The target is a DUF2087 domain-containing protein from Cyanophyceae.

Target sequence: MDTKQTVVDENSESWSSRILRNFLEKDNSDQILKEIPAQRKKRLVILQWLVEKFEVGVKYPESQVNATIKKYYPDYATLRRELIVNQLMQRQNGVYWRVAEG

Starting minibinder sequence: QSSLQKKLALAFLEKRGFPESKVIDAIMIELSPNDLKKIEKEVKEFVSKYDKESIKDVVNYAFDTIKEGLKYIVLFVDKNGNLKLIEANSLPLQ

In silico complex, binder last:
Amino acid sequence: MDTKQTVVDENSESWSSRILRNFLEKDNSDQILKEIPAQRKKRLVILQWLVEKFEVGVKYPESQVNATIKKYYPDYATLRRELIVNQLMQRQNGVYWRVAEG
Amino acid sequence: QSSLQKKLALAFLEKRGFPESKVIDAIMIELSPNDLKKIEKEVKEFVSKYDKESIKDVVNYAFDTIKEGLKYIVLFVDKNGNLKLIEANSLPLQ
């Protein structure tokens, strides 16, 4: 029994869009992260956007992960760790890849 | 030898959505447990051209993938100079 209906799902997507709009700013045709959200739910939205910069099925040495994240935010080490902690990426021996949902 | 490894890598990458027009260099390296020194040499030679700081990480990763039973790795560099890896269990047949 679910009283949250389609409206909750619609609001969740709209809320996620608002978070992206609030925390990202446009620089030419690219988006730049202004700050890392302090609230976990907002931060997860940013991390889900960030992980899309990597291709599923491709593996990246740490230096390449750093270079990719650095395009969007200077503190790439924090965001790199957050991607692992939130299970959006995995790593082995300094090589990283996106977690695929099968 | 190395020409064949590049040709095989490019054929593999084409099937994975990385056509030759998007790749500046590539190599397919066989992960045989009997050839660890050869693997290390080939990885170092390729990686040092594009991303010297990744040599240790990629060598260690290649050695661990042998333990996992994977047969090949493909190292490649895109048009922006970014080094990437893909694992493979078989040679491309085309």
């Amino acid at each position: 029994m679910d009283t949250k209906q389609t409206v909750v799902d619609e609001n969740s997507e709209s809320w996620s869009s608002r978070i992206l709009r609030n925390f990202l700013e446009k620089d030419n045709s690219d988006q730049i992260l202004k700050e890392i959200p302090a609230q976990r739910k907002k931060r997860l939205v940013i991390l889900q956007w960030l992980v899309e910069k990597f291709e599923v099925g491709v593996k990246y040495p740490e230096s390449q992960v750093n270079a990719t994240i650095k395009k969007y935010y200077p503190d790439y080490a924090t965001l790199r760790r957050e991607l692992i902690v939130n299970q959006l990426m995995q790593r082995q021996n300094g090589v990283y890849w996106r977690v695929a949902e099968g | 030898q190395s020409s064949l490894q590049k040709k095989l890598a490019l054929a593999f990458l084409e099937k994975r959505g990385f056509p030759e027009s998007k790749v500046i260099d590539a190599i397919m390296i066989e992960l045989s447990p009997n050839d660890l020194k050869k693997i290390e040499k080939e990885v170092k030679e390729f990686v040092s051209k594009y991303d010297k700081e990744s040599i240790k990480d990629v060598v260690n990763y290649a050695f661990d993938t042998i333990k996992e039973g994977l047969k090949y790795i493909v190292l490649f560099v895109d048009k922006n100079g970014n080094l990437k890896l893909i694992e493979a269990n078989s040679l491309p047949l085309q």

All structures and binding effects described here are computed predictions, with no experimental measurements behind them.

Imagine a candidate that differs from the starting binder only by L85W. How does its affinity compare? It is predicted to be lower. Binder L85, on strand 3, makes a backbone hydrogen bond with target K59 and rests against K59 and P61. Tryptophan keeps these contacts and adds target Y60 and V95, but binder helix 3 loses contacts with target N93 and G94, perhaps because the double ring is too bulky. The starting binder remains the parent sequence, the best design so far and the basis for each substitution.

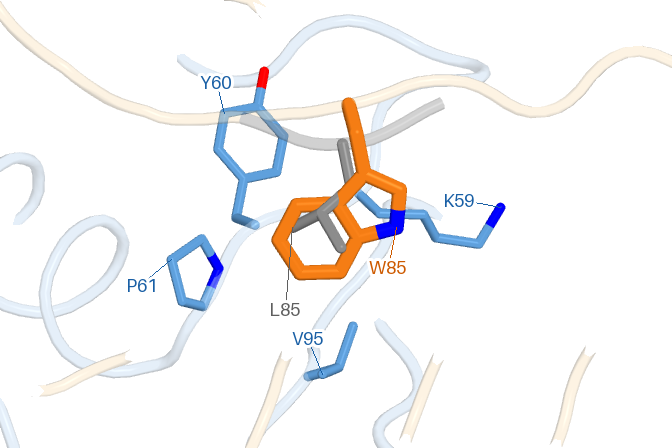
L85W beside target K59, Y60, P61 and V95, with the old side chain gray, the new one orange and target residues blue. Throughout, dashed lines are the polar contacts of just the one model drawn; some don't hold up in repeat predictions, and the text doesn't count them.

Does K84W hurt binding? Yes, predicted binding suffers badly. The binder's lysine on strand 3 lies against target V58 and Y60, whereas the tryptophan candidate cannot be placed reliably on the target. This spot may suit a slender, flexible side chain, and K84 stays.

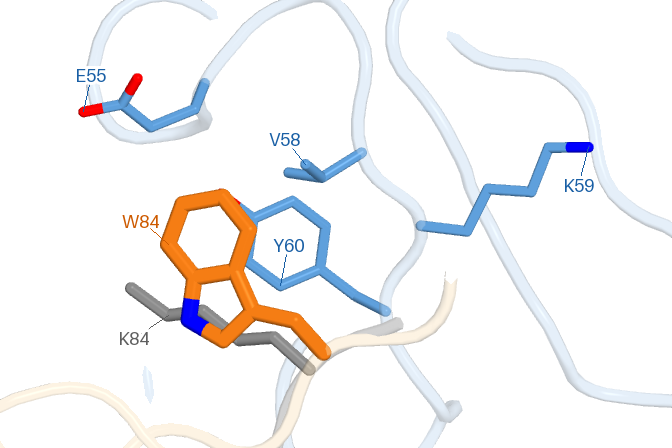
K84W with target E55, V58, K59 and Y60.

Would E87K make the binder better? Probably not; the prediction is far worse. Binder E87, on strand 3, forms a salt bridge with target K59. Lysine only grazes that residue, and binder Y61 also loses its hydrogen bond to it. Turning a charge attraction into a repulsion is the likely cause, and the substitution is dropped.

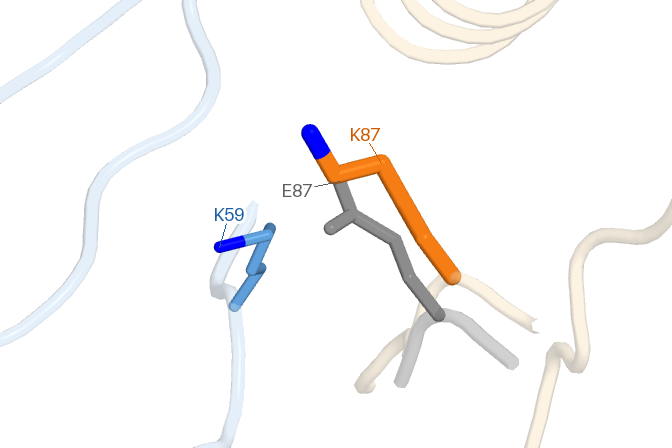
E87K with target K59.

After L85V, does binding go down? Yes, it is predicted to fall. Valine preserves the backbone bond and packing with target K59 but no longer reaches target P61. The shorter side chain probably underfills the site, and the parent sequence keeps leucine.

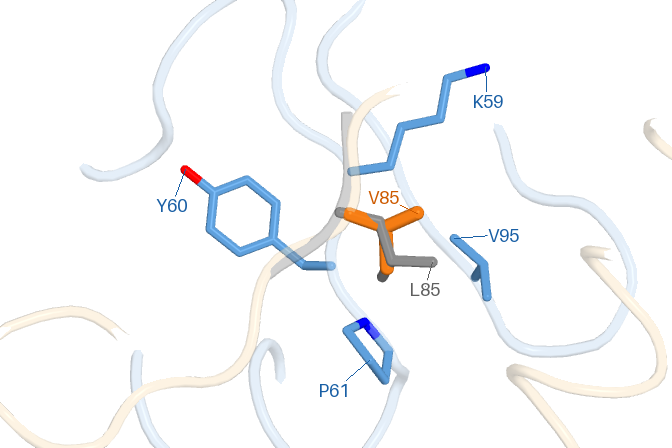
L85V with target K59, Y60, P61 and V95.

Suppose the only change is N82I. How does affinity compare? It is predicted to be higher. On binder strand 3, asparagine just brushes target Q64, while isoleucine settles against target Y60, plausibly giving that ring a better nonpolar partner. Other contacts shift too: binder F76 meets target V58 and binder L85 meets target V95, while binder L83 and L85 leave target P61. This candidate becomes the parent sequence.

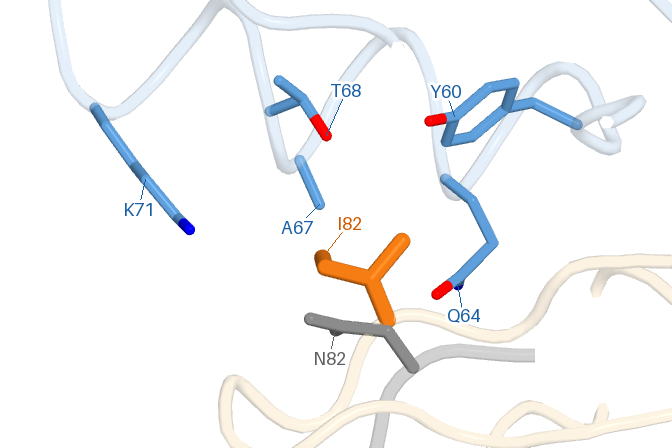
N82I with target Y60, Q64, A67, T68 and K71.

Is L85D harmful to binding? Yes, the predicted loss is large. Leucine contacts target K59 and V95, but with aspartate no dependable binding arrangement emerges. Burying a charge among these side chains probably costs too much, even with a lysine nearby. The candidate is set aside.

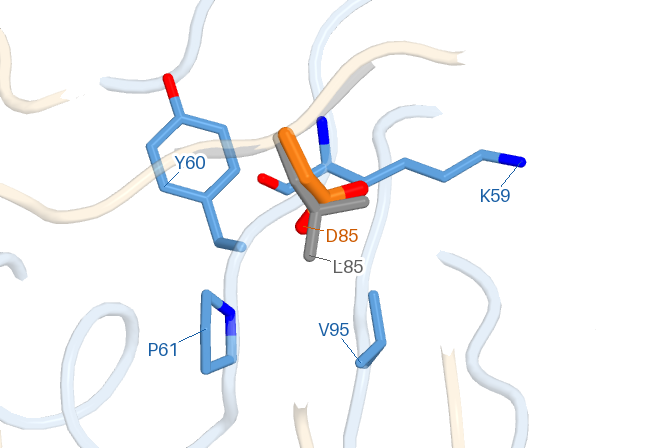
L85D laid onto the parent sequence's pose, with target K59, Y60, P61 and V95.

Would N60L improve the binder? Probably not; it is computed to be much worse. Binder N60, on helix 3, only skims target N93, yet the leucine candidate has no convincing docked position. So faint a contact does not explain so large a loss. N60 is retained.

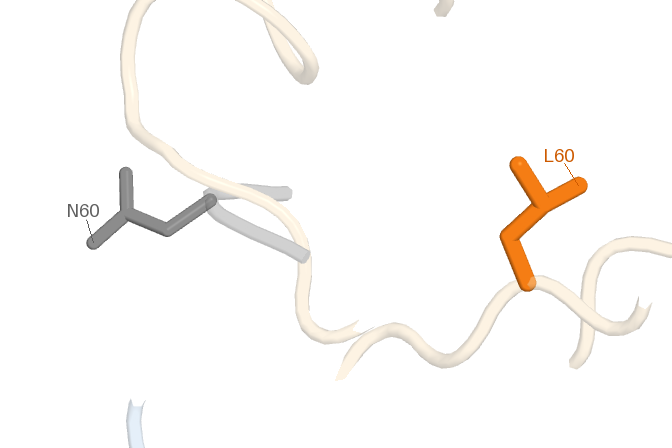
N60L laid onto the parent sequence's pose, with no target residue close enough to draw.

Does binding drop after D57P? No, it is predicted to stay level. Aspartate and proline both sit against target G94 from binder helix 3. Proline often disturbs helices, and some contacts disappear, including a salt bridge from binder K84 to target E55, but with no evident cost. The parent sequence is unchanged.

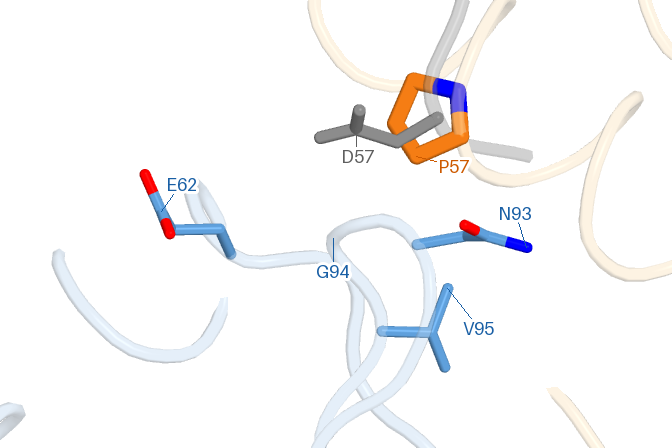
D57P with target E62, N93, G94 and V95.

Picture the parent sequence with L85R. What happens to affinity? It is expected to be far lower. Leucine fits against target K59 and V95, whereas arginine leaves the placement of the binder uncertain. Since both charges fare badly here, the site appears to need a nonpolar side chain. Arginine is not kept.

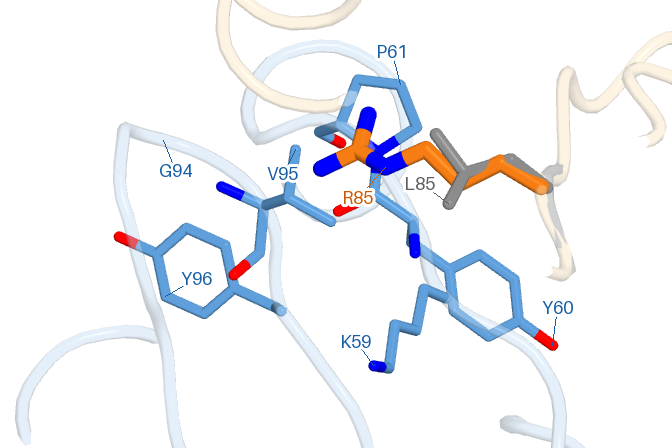
L85R laid onto the parent sequence's pose, with target residues including K59, Y60, P61 and V95.

Does F18Y cost any binding? No, it is essentially neutral in the prediction. Binder F18, in a loop, touches target E55 and V58, and tyrosine keeps only the E55 contact. Gains elsewhere, including a hydrogen bond from binder R16 to the backbone of target G57, may compensate. F18 stays.

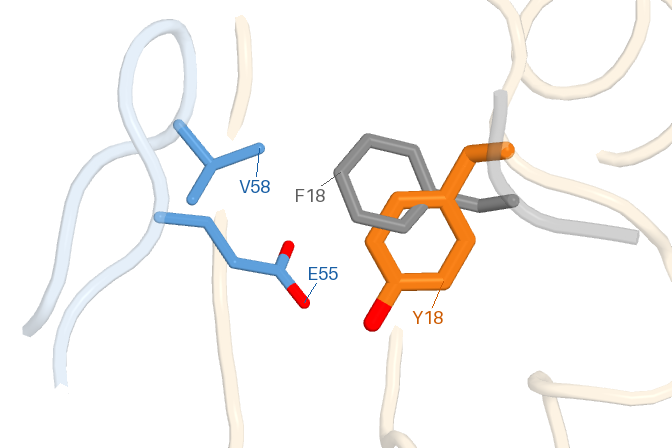
F18Y with target E55 and V58.

Would D57S give a better binder? Probably not; predicted binding looks unchanged. Serine trades aspartate's contact with target G94 for a hydrogen bond to the backbone of target N93, while a few nonpolar contacts lapse elsewhere. The negative charge seems dispensable, but the substitution is not carried forward.

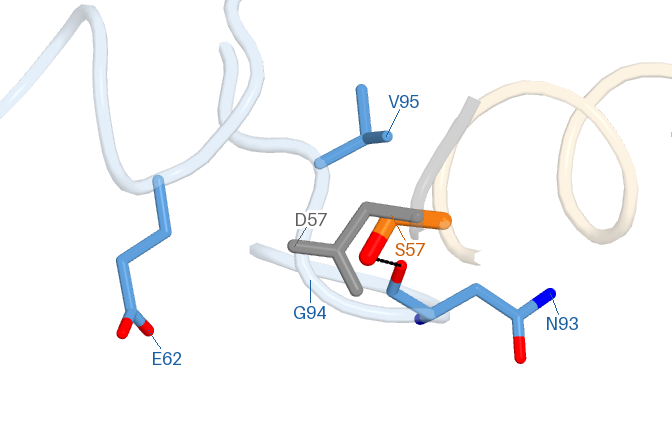
D57S with target E62, N93, G94 and V95.

With D64S, does binding weaken? No, it is computed to hold steady. From binder helix 3, serine hydrogen-bonds to target N93 as aspartate does, and binder Y61 gains a contact with the same residue. A small polar group apparently suffices. The parent sequence keeps D64.

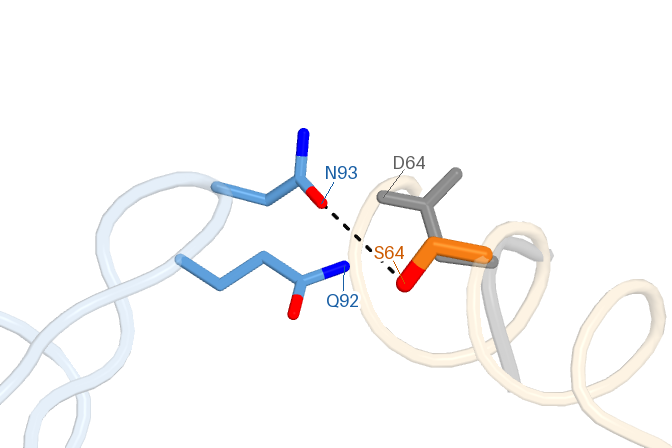
D64S with target Q92 and N93.

Consider a candidate with V58W in the binder. How does its affinity compare? It is predicted to be much lower. This valine on helix 3 rests on target P61, and tryptophan extends to target K59, Y60 and V95 as well. However, binder D51 loses its hydrogen bond and packing with target Q64, and binder E53 leaves target S63. The large ring may wedge that end of the interface apart, and valine is retained.

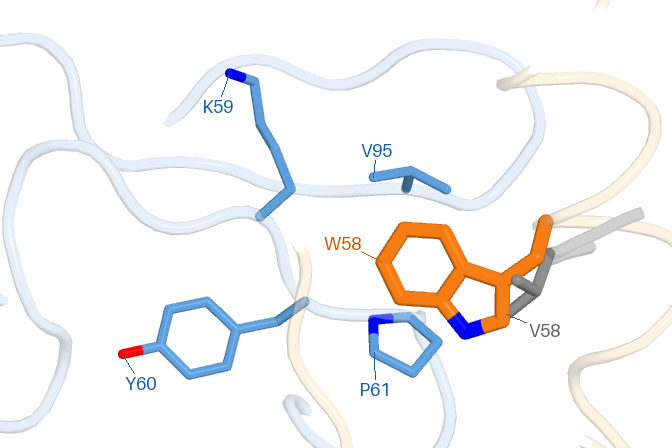
Binder V58W with target K59, Y60, P61 and V95.

Does I82V hurt binding? No, the predicted effect is about neutral. Valine keeps isoleucine's contact with target Y60 and also meets target Q64, suggesting that either branched nonpolar side chain can serve here. I82 remains in the parent sequence.

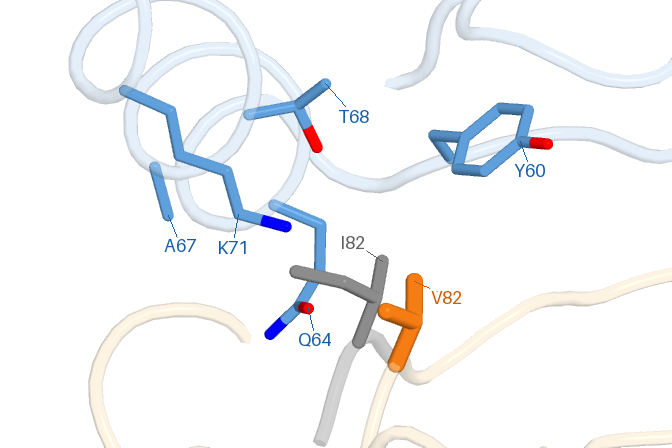
I82V with target Y60, Q64, A67, T68 and K71.

Would L85F make the binder better? Probably, yes; predicted binding improves. Phenylalanine retains leucine's backbone bond to target K59 and its packing with K59 and V95, and adds target P61. Some contacts are lost, including the hydrogen bond from binder Y61 to target K59. A single flat ring seems to fill the site without the excess bulk of tryptophan, although tryptophan is tested only on the starting binder. This candidate becomes the parent sequence.

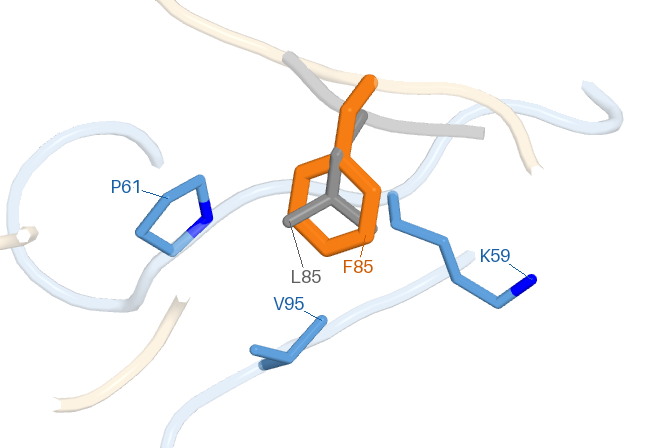
L85F with target K59, P61 and V95.

After D57H, does binding decline? No, it is expected to stay about the same. Histidine lies against target G94 just as aspartate does, adding to the evidence that this position tolerates varied chemistry. The substitution is not adopted.

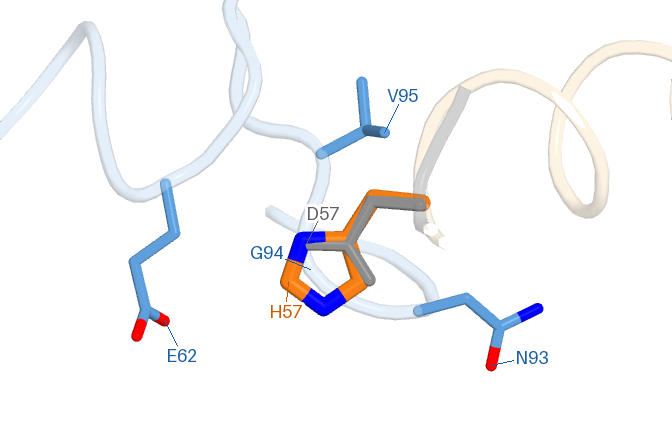
D57H with target E62, N93, G94 and V95.

The best design overall carries N82I and L85F. It is predicted to bind far better than the starting binder, with a confidently modelled interface.

Final sequence: QSSLQKKLALAFLEKRGFPESKVIDAIMIELSPNDLKKIEKEVKEFVSKYDKESIKDVVNYAFDTIKEGLKYIVLFVDKNGILKFIEANSLPLQ

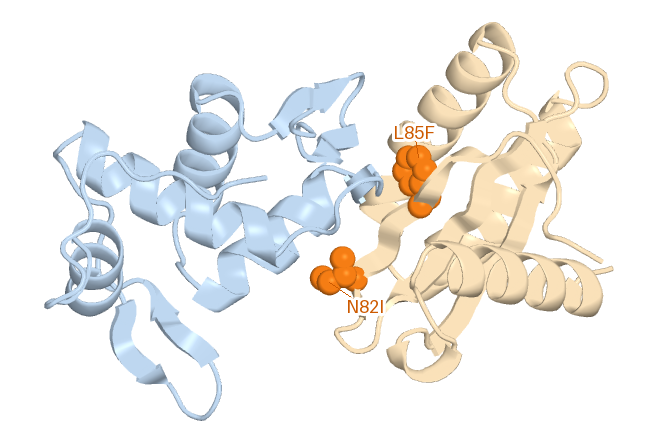
The whole final complex, with the target pale blue, the binder pale orange and the side chains from N82I and L85F as orange spheres.

The predictions favor a binder that lays strand 3 along the target's V58 to P61 strand, with backbone hydrogen bonds from binder position 85 to target K59 and from binder L83 to target Q64. Phenylalanine is the best residue tried at 85, spanning target K59, P61 and V95. Binder position 82 does well with isoleucine or valine against target Y60. Binder K84 is worth keeping against target V58 and Y60, as is the negative charge of binder E87 opposite target K59.

Around this strand, binder F18, F76 and I86 cover target V58, and binder Y61 lies against target K59 and V95. Polar side chains complete the modelled interface: binder D51 and S54 bond to target S63, D51 also to target Q64, and aspartate or serine at binder position 64 to target N93. Binder position 57 accepts every substitution tried, without gain.

The predictions disfavor a charge, a short valine or an oversized tryptophan at binder position 85, as well as tryptophan at 58 or 84, lysine at 87 and leucine at 60. Extra contacts at one residue do not guarantee better predicted binding, so each substitution is best judged by what happens across the whole interface.